The target was a toxin from Limosilactobacillus reuteri, possibly a single domain of it.

Target sequence: MGDGDILLNPSVSNTKMYETLQEEIAHYDTTVGDIVTEDTIDSRKQEHRARSLAMTRAVSLDKLIYCHNHGLWELDEIADYCNVDVEYLTDAINNYRVKRGLTFAYKGYRFDLRKNVKIEKI

Starting nanobody binder, numbered sequentially along the chain: EVQLQASGGGLVQPGGSLRLSCAASGIISSFELMSWYRQAPGKQREVVATILRDGYTIYQDSVEGRFTISRDMAKNTVYLQMNSLKPEDTAVYFCNAWRPSSGFPSYWGQGTQVTVSS

All structures and outcomes described here were computed predictions, and none came from laboratory measurement.

## Candidate 1

With L52Y in CDR2 and S101Q in CDR3, the binder was predicted to bind far worse than the starting design, which was retained. The binder's Leu52 had grazed target Val98, and its Ser101 had grazed target Lys115. Both replacements were larger and may have crowded the interface, but the candidate could not be placed reliably on the target, so the cause remained uncertain.

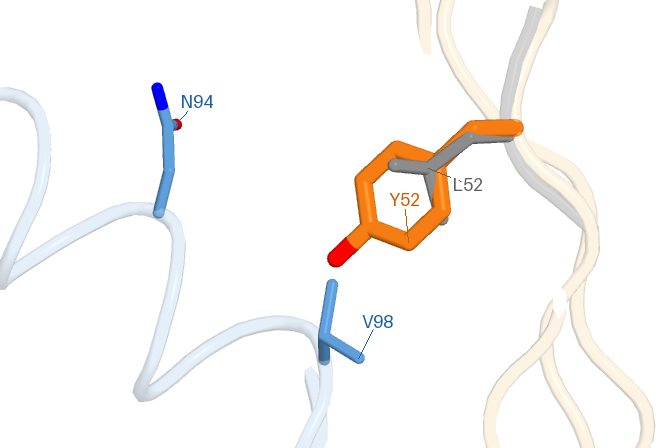
L52Y near target Asn94 and Val98, with the candidate overlaid on the earlier pose (old side chain gray, new one orange, target residues blue). Throughout, dashed lines are the polar contacts of just the one model drawn; some don't hold up in repeat predictions, and the text doesn't count them.

## Candidate 2

Y56F in CDR2 and P105R in CDR3 gave much worse predicted binding and were discarded. Binder Tyr56 had rested against target His48, and binder Pro105 against target Arg114 and Lys115. No dependable pose emerged. Arginine would have brought a positive charge toward two basic residues while removing proline's backbone constraint, a plausible but untested explanation.

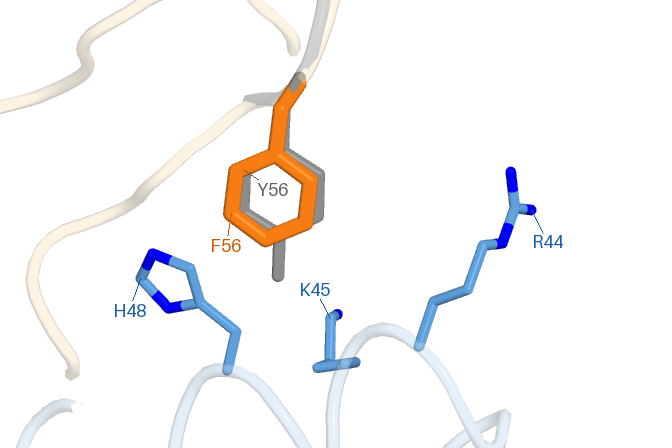
Y56F near target Arg44, Lys45 and His48, with the candidate overlaid on the earlier pose.

## Candidate 3

The CDR3 substitutions S101N and S106T were predicted to bind worse, leaving the starting design in place. Binder Thr106 kept serine's contact with target Arg114 and also reached target Leu102. However, Asn101 lost the light touch on target Lys115, binder Ser102 lost its backbone hydrogen bond to that lysine, and Pro105 came away from target Arg114. The local gain apparently did not offset these losses along the loop.

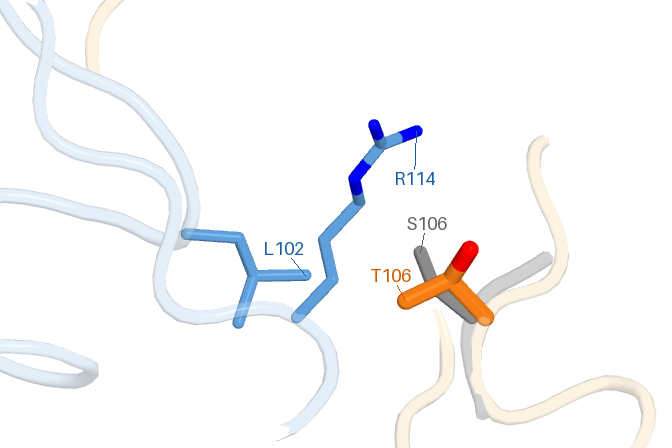
S106T beside target Leu102 and Arg114.

## Candidate 4

Combining S102E and F104Y in CDR3 produced a candidate predicted to bind better, and it became the best design so far. Binder Glu102 made the same backbone hydrogen bond to target Lys115 as serine had, and neither aromatic residue at binder position 104 engaged the target consistently. The contacts therefore did not explain the gain. A negative charge may have suited this basic region, although no salt bridge appeared at Glu102.

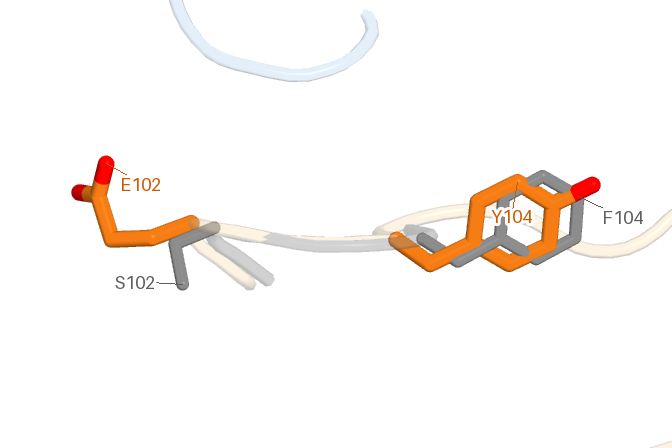
S102E and F104Y, with no target residue close enough to be drawn.

## Candidate 5

L52M in CDR2, with E102W and P105E in CDR3, made predicted binding far worse, and none was kept. Binder Leu52 had no persistent contact in the best design so far, whereas Glu102 and Pro105 both held the target's Arg114–Lys115 loop. Changing those two together may have disturbed the fit of CDR3, but the new pose was too uncertain to show this.

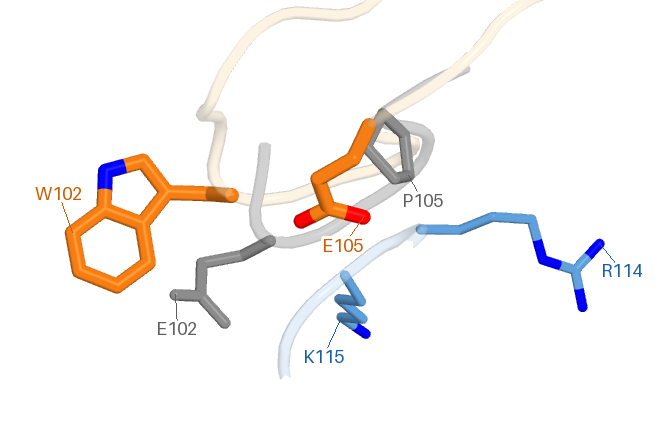
P105E and E102W near target Arg114 and Lys115.

## Candidate 6

A candidate carrying S101P and E102D in CDR3 was predicted to bind worse and was set aside. Binder Pro101 lacked serine's slight contact with target Lys115, and Asp102 lacked glutamate's backbone hydrogen bond to it. Preserving the negative charge was thus not enough in this pairing. The adjacent proline may have redirected the backbone, though its effect could not be separated from that of the shorter acid.

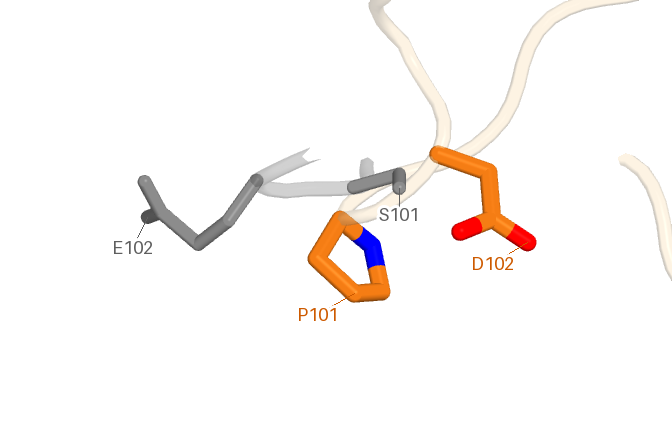
E102D and S101P, with the earlier binder overlaid on the new pose and no target residue close enough to be drawn.

## Candidate 7

L52W in CDR2 and G103S in CDR3 led to far worse predicted binding, so Candidate 4 remained the best design so far. Binder Leu52 had made no lasting contact, and Gly103 had only brushed target Lys115. The candidate had no trustworthy pose. Tryptophan may have been too bulky, or the loop may have needed a backbone conformation that glycine adopts more readily than serine.

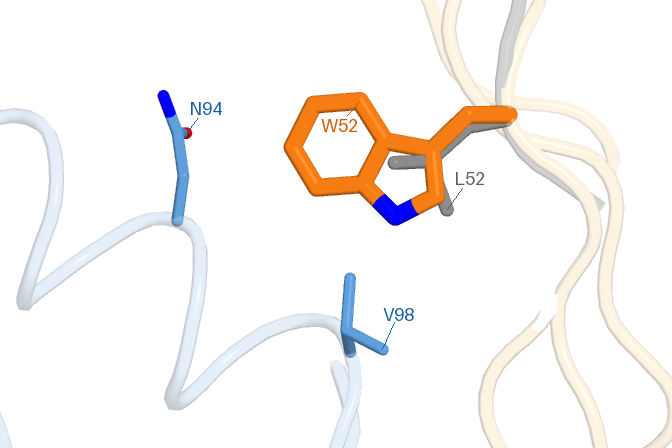
L52W near target Asn94 and Val98.

## Candidate 8

With Y56F and I58Y in CDR2, the binder was predicted to bind better, and both substitutions were carried forward. Binder Phe56 kept the contact with target His48 and added one with target Arg44. Binder Tyr58 covered target Val98, as isoleucine had, and also hydrogen-bonded to His48. A ring with a hydroxyl plausibly suited this meeting of nonpolar and polar surfaces, although neither substitution could be credited alone. The tolerance of Y56F here also cast suspicion on P105R in Candidate 2.

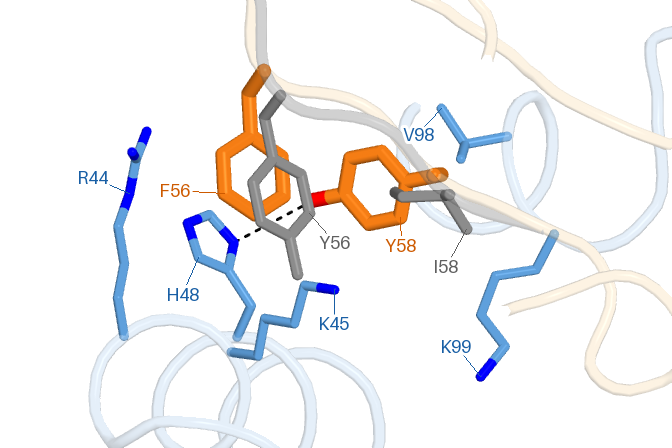
Y56F and I58Y among target Arg44, Lys45, His48, Val98 and Lys99.

## Candidate 9

N96G, S101P and G103L, all in CDR3, were predicted to make binding far worse and were dropped. The original residues had made only marginal contacts, binder Asn96 with target Leu102, and binder Ser101 and Gly103 with target Lys115. No convincing pose was obtained. Because each substitution added or removed a glycine or proline, a change in loop shape was a reasonable inference.

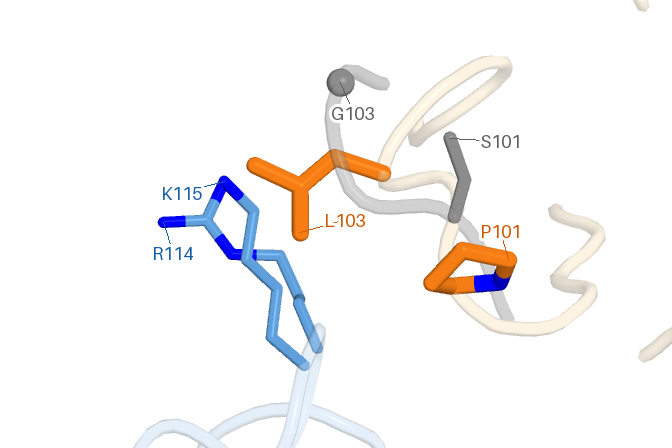
G103L and S101P near target Arg114 and Lys115, with the candidate overlaid on the earlier pose.

## Candidate 10

Predicted binding was worse with W98Y and S101D in CDR3, and Candidate 8 stayed the best design so far. Binder Tyr98 preserved tryptophan's contacts with target Arg97 and Leu102 and its hydrogen bond to the backbone of target Arg114. It even added a hydrogen bond to Arg97 and closer contact with Arg114. However, binder Asp101 did not engage target Lys115 despite the opposite charge, and the salt bridge from framework Glu64 to target Lys45 disappeared. Those losses may have outweighed the local gains.

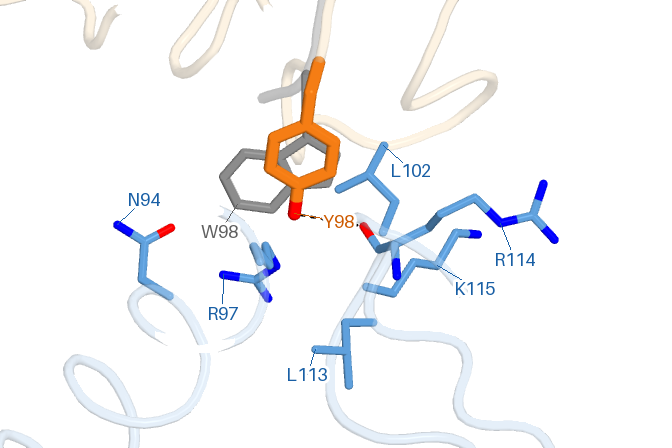
W98Y among target Asn94, Arg97, Leu102, Leu113, Arg114 and Lys115.

## Candidate 11

The combination of L33Q in CDR1, F56Y in CDR2 and P105E in CDR3 was predicted to bind far worse and was not adopted. Binder Leu33 had sat against target Arg97 and Val98, whereas polar Gln33 only skimmed these and target Leu102. Binder Tyr56 kept target His48 but lost Arg44, and Glu105 gave up proline's contacts with target Arg114 and Lys115. Binder Tyr104 moved against that pair and framework Val47 reached target Lys99, apparently without making up for the lost packing.

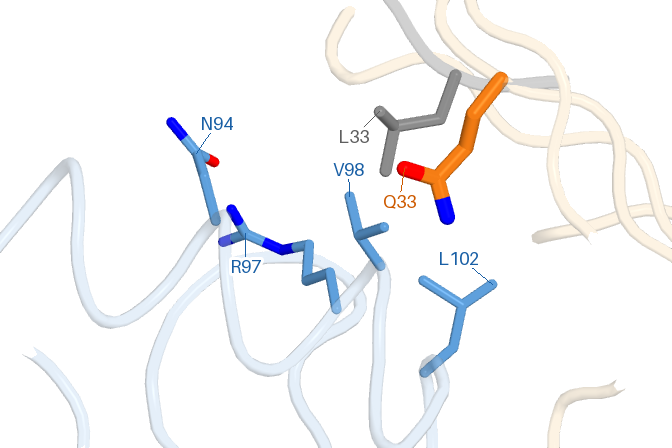
L33Q near target Asn94, Arg97, Val98 and Leu102.

## Candidate 12

G103D and P105Y in CDR3 also yielded far worse predicted binding and were rejected. Binder Asp103 lost glycine's faint contact with target Lys115, and Tyr105 lost proline's fit against target Arg114 and Lys115, while binder Tyr58 settled against target His48. Acids and aromatic rings can both pair well with basic side chains, but neither did so here, suggesting that loop geometry mattered more.

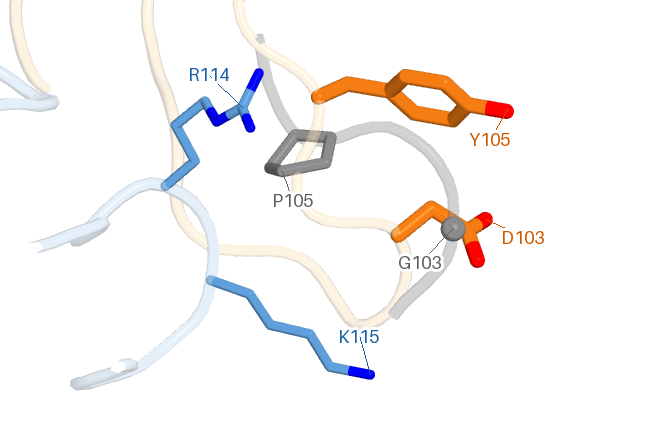
P105Y and G103D near target Arg114 and Lys115.

## Candidate 13

Introducing W98D, E102S and S106N into CDR3 gave a candidate predicted to bind much worse, which was discarded. Binder Trp98 had bridged target Arg97, Leu102 and Arg114, Glu102 had bonded to target Lys115, and Ser106 had lightly touched target Leu102 and Arg114. The new pose was unreliable. Serine at binder position 102 had supported a pose earlier, so replacing the large indole with a small acid seemed a likelier cause.

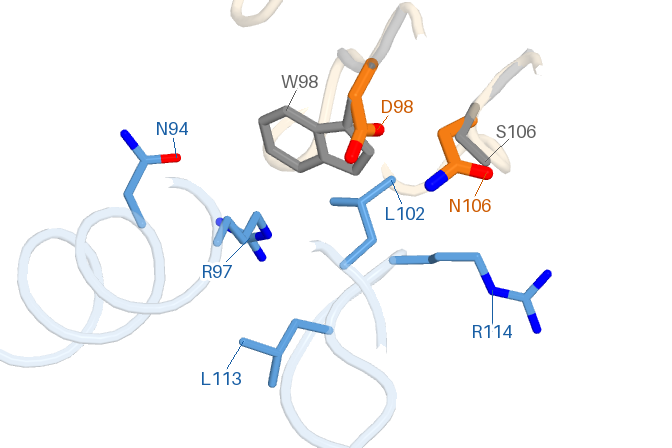
W98D and S106N near target Asn94, Arg97, Leu102, Leu113 and Arg114, with the candidate overlaid on the earlier pose.

## Candidate 14

F56Y in CDR2, with N96V and S106D in CDR3, was predicted to bind better, making this candidate the best design so far. Binder Asp106 lay against target Leu102 and Arg114, which serine had only grazed, and its charge may have complemented the arginine. Binder Val96 remained in slight contact with target Leu102, while Tyr56 kept target His48 and lost Arg44.

Elsewhere, binder Thr50 gained a hydrogen bond to the backbone of target Val98, while Leu33 lost contact with that valine and Val47 with target Gly101. The gain could not be assigned to one substitution, but the result suggested that F56Y had not been the main liability in Candidate 11.

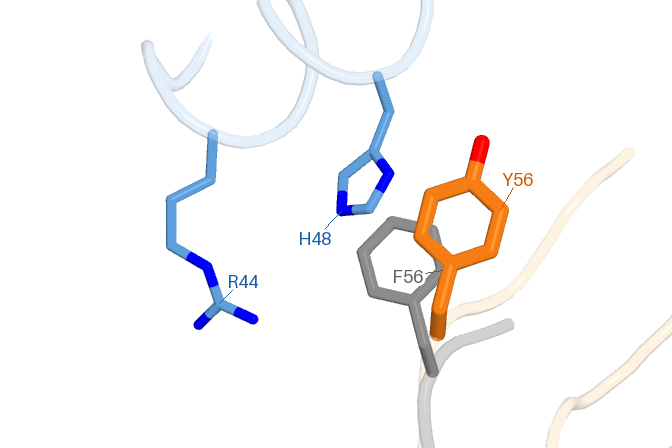
F56Y near target Arg44 and His48.

## Candidate 15

With W98F, P105V and D106I in CDR3, predicted binding became far worse, and Candidate 14 was retained. All three original residues had engaged target Arg114, with binder Trp98 and Asp106 also contacting target Leu102. The replacements removed the indole's hydrogen-bond donor, proline's constraint and the negative charge together. No credible pose remained to distinguish these effects.

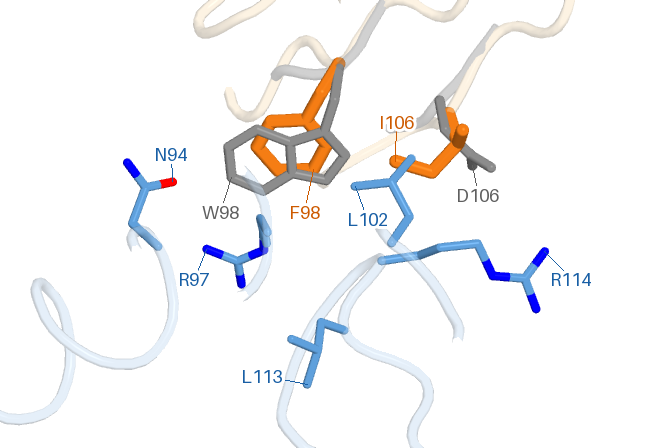
W98F and D106I near target Asn94, Arg97, Leu102, Leu113 and Arg114, with the candidate overlaid on the earlier pose.

## Candidate 16

The CDR3 substitutions P100G and S101G were predicted to bind far worse and were not kept. Binder position 100 stayed clear of the target, and Gly101 brushed target Arg114 where serine had brushed Lys115. Binder Asp106 gained a salt bridge to Arg114, and Trp98 pressed against that arginine. However, Trp98 lost its hydrogen bond to the Arg114 backbone, Glu102 lost its bond to target Lys115, and Leu33 left target Arg97. Consecutive glycines may have loosened the loop that aligned these contacts.

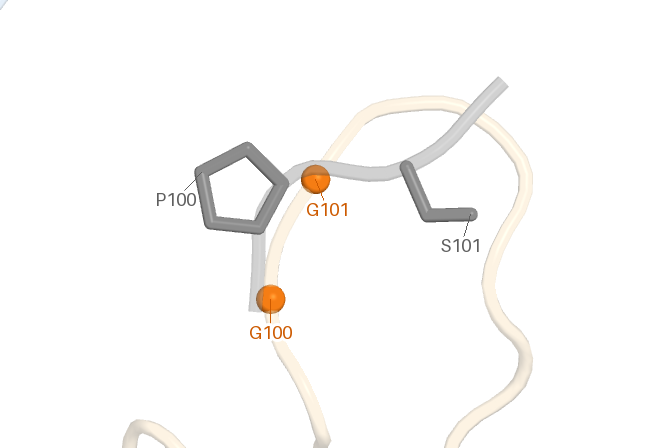
S101G and P100G, with no target residue close enough to be drawn.

## Final design

Candidate 14 was the best overall and was predicted to bind far better than the starting design, with moderate confidence in the modelled interface. It carried I58Y, N96V, S102E, F104Y and S106D, with position 56 returned to tyrosine.

Final sequence: EVQLQASGGGLVQPGGSLRLSCAASGIISSFELMSWYRQAPGKQREVVATILRDGYTYYQDSVEGRFTISRDMAKNTVYLQMNSLKPEDTAVYFCVAWRPSEGYPDYWGQGTQVTVSS

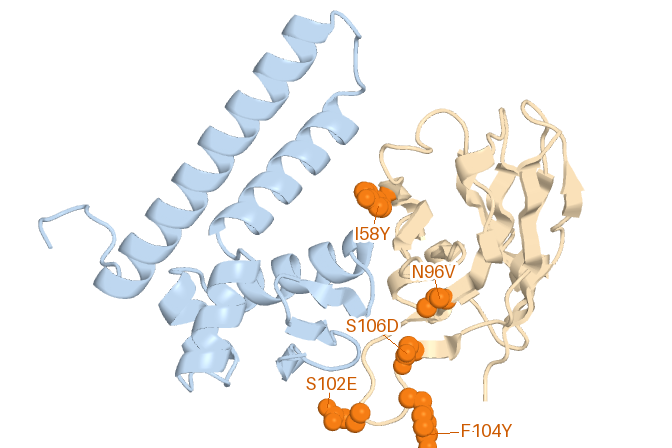
The final complex, with the target pale blue, the binder pale orange and the side chains that differ from the start as orange spheres.

## What the predictions favored

Against the target's Arg97–Val98 helix and adjoining Leu102, the predictions favored nonpolar and aromatic side chains: binder Leu33 on Arg97, and Trp98 spanning Arg97 and Leu102 while hydrogen-bonding to the Arg114 backbone. In CDR2, they favored an aromatic ring at position 56 against target His48, with either tyrosine or phenylalanine tolerated, and Tyr58 against target Val98 and Lys99. Tyr58's hydrogen bond to His48 did not persist in the final design.

Binder Thr50 and framework Tyr37 supplied hydrogen bonds to the backbones of target Val98 and Leu102, respectively. Framework Val47 covered target Lys99 and Arg100, and Glu64 paired with target Lys45. These binder positions were never varied, nor was Arg45, which remained close to the like-charged target Arg110.

At the target's basic Arg114–Lys115 loop, the favored arrangement was binder Pro105 with acids at positions 102 (glutamate) and 106 (aspartate). Acids at 98, 101, 103 and 105 appeared only in poorer candidates, so negative charge was no general remedy. Every candidate that replaced binder Leu33, Leu52, Trp98, Pro100, Ser101, Gly103 or Pro105 was predicted to bind worse, although always alongside other substitutions. Taken together, the predictions favored preserving the shape of CDR3 and avoiding changes that traded its hydrogen bonds and close packing for new local contacts.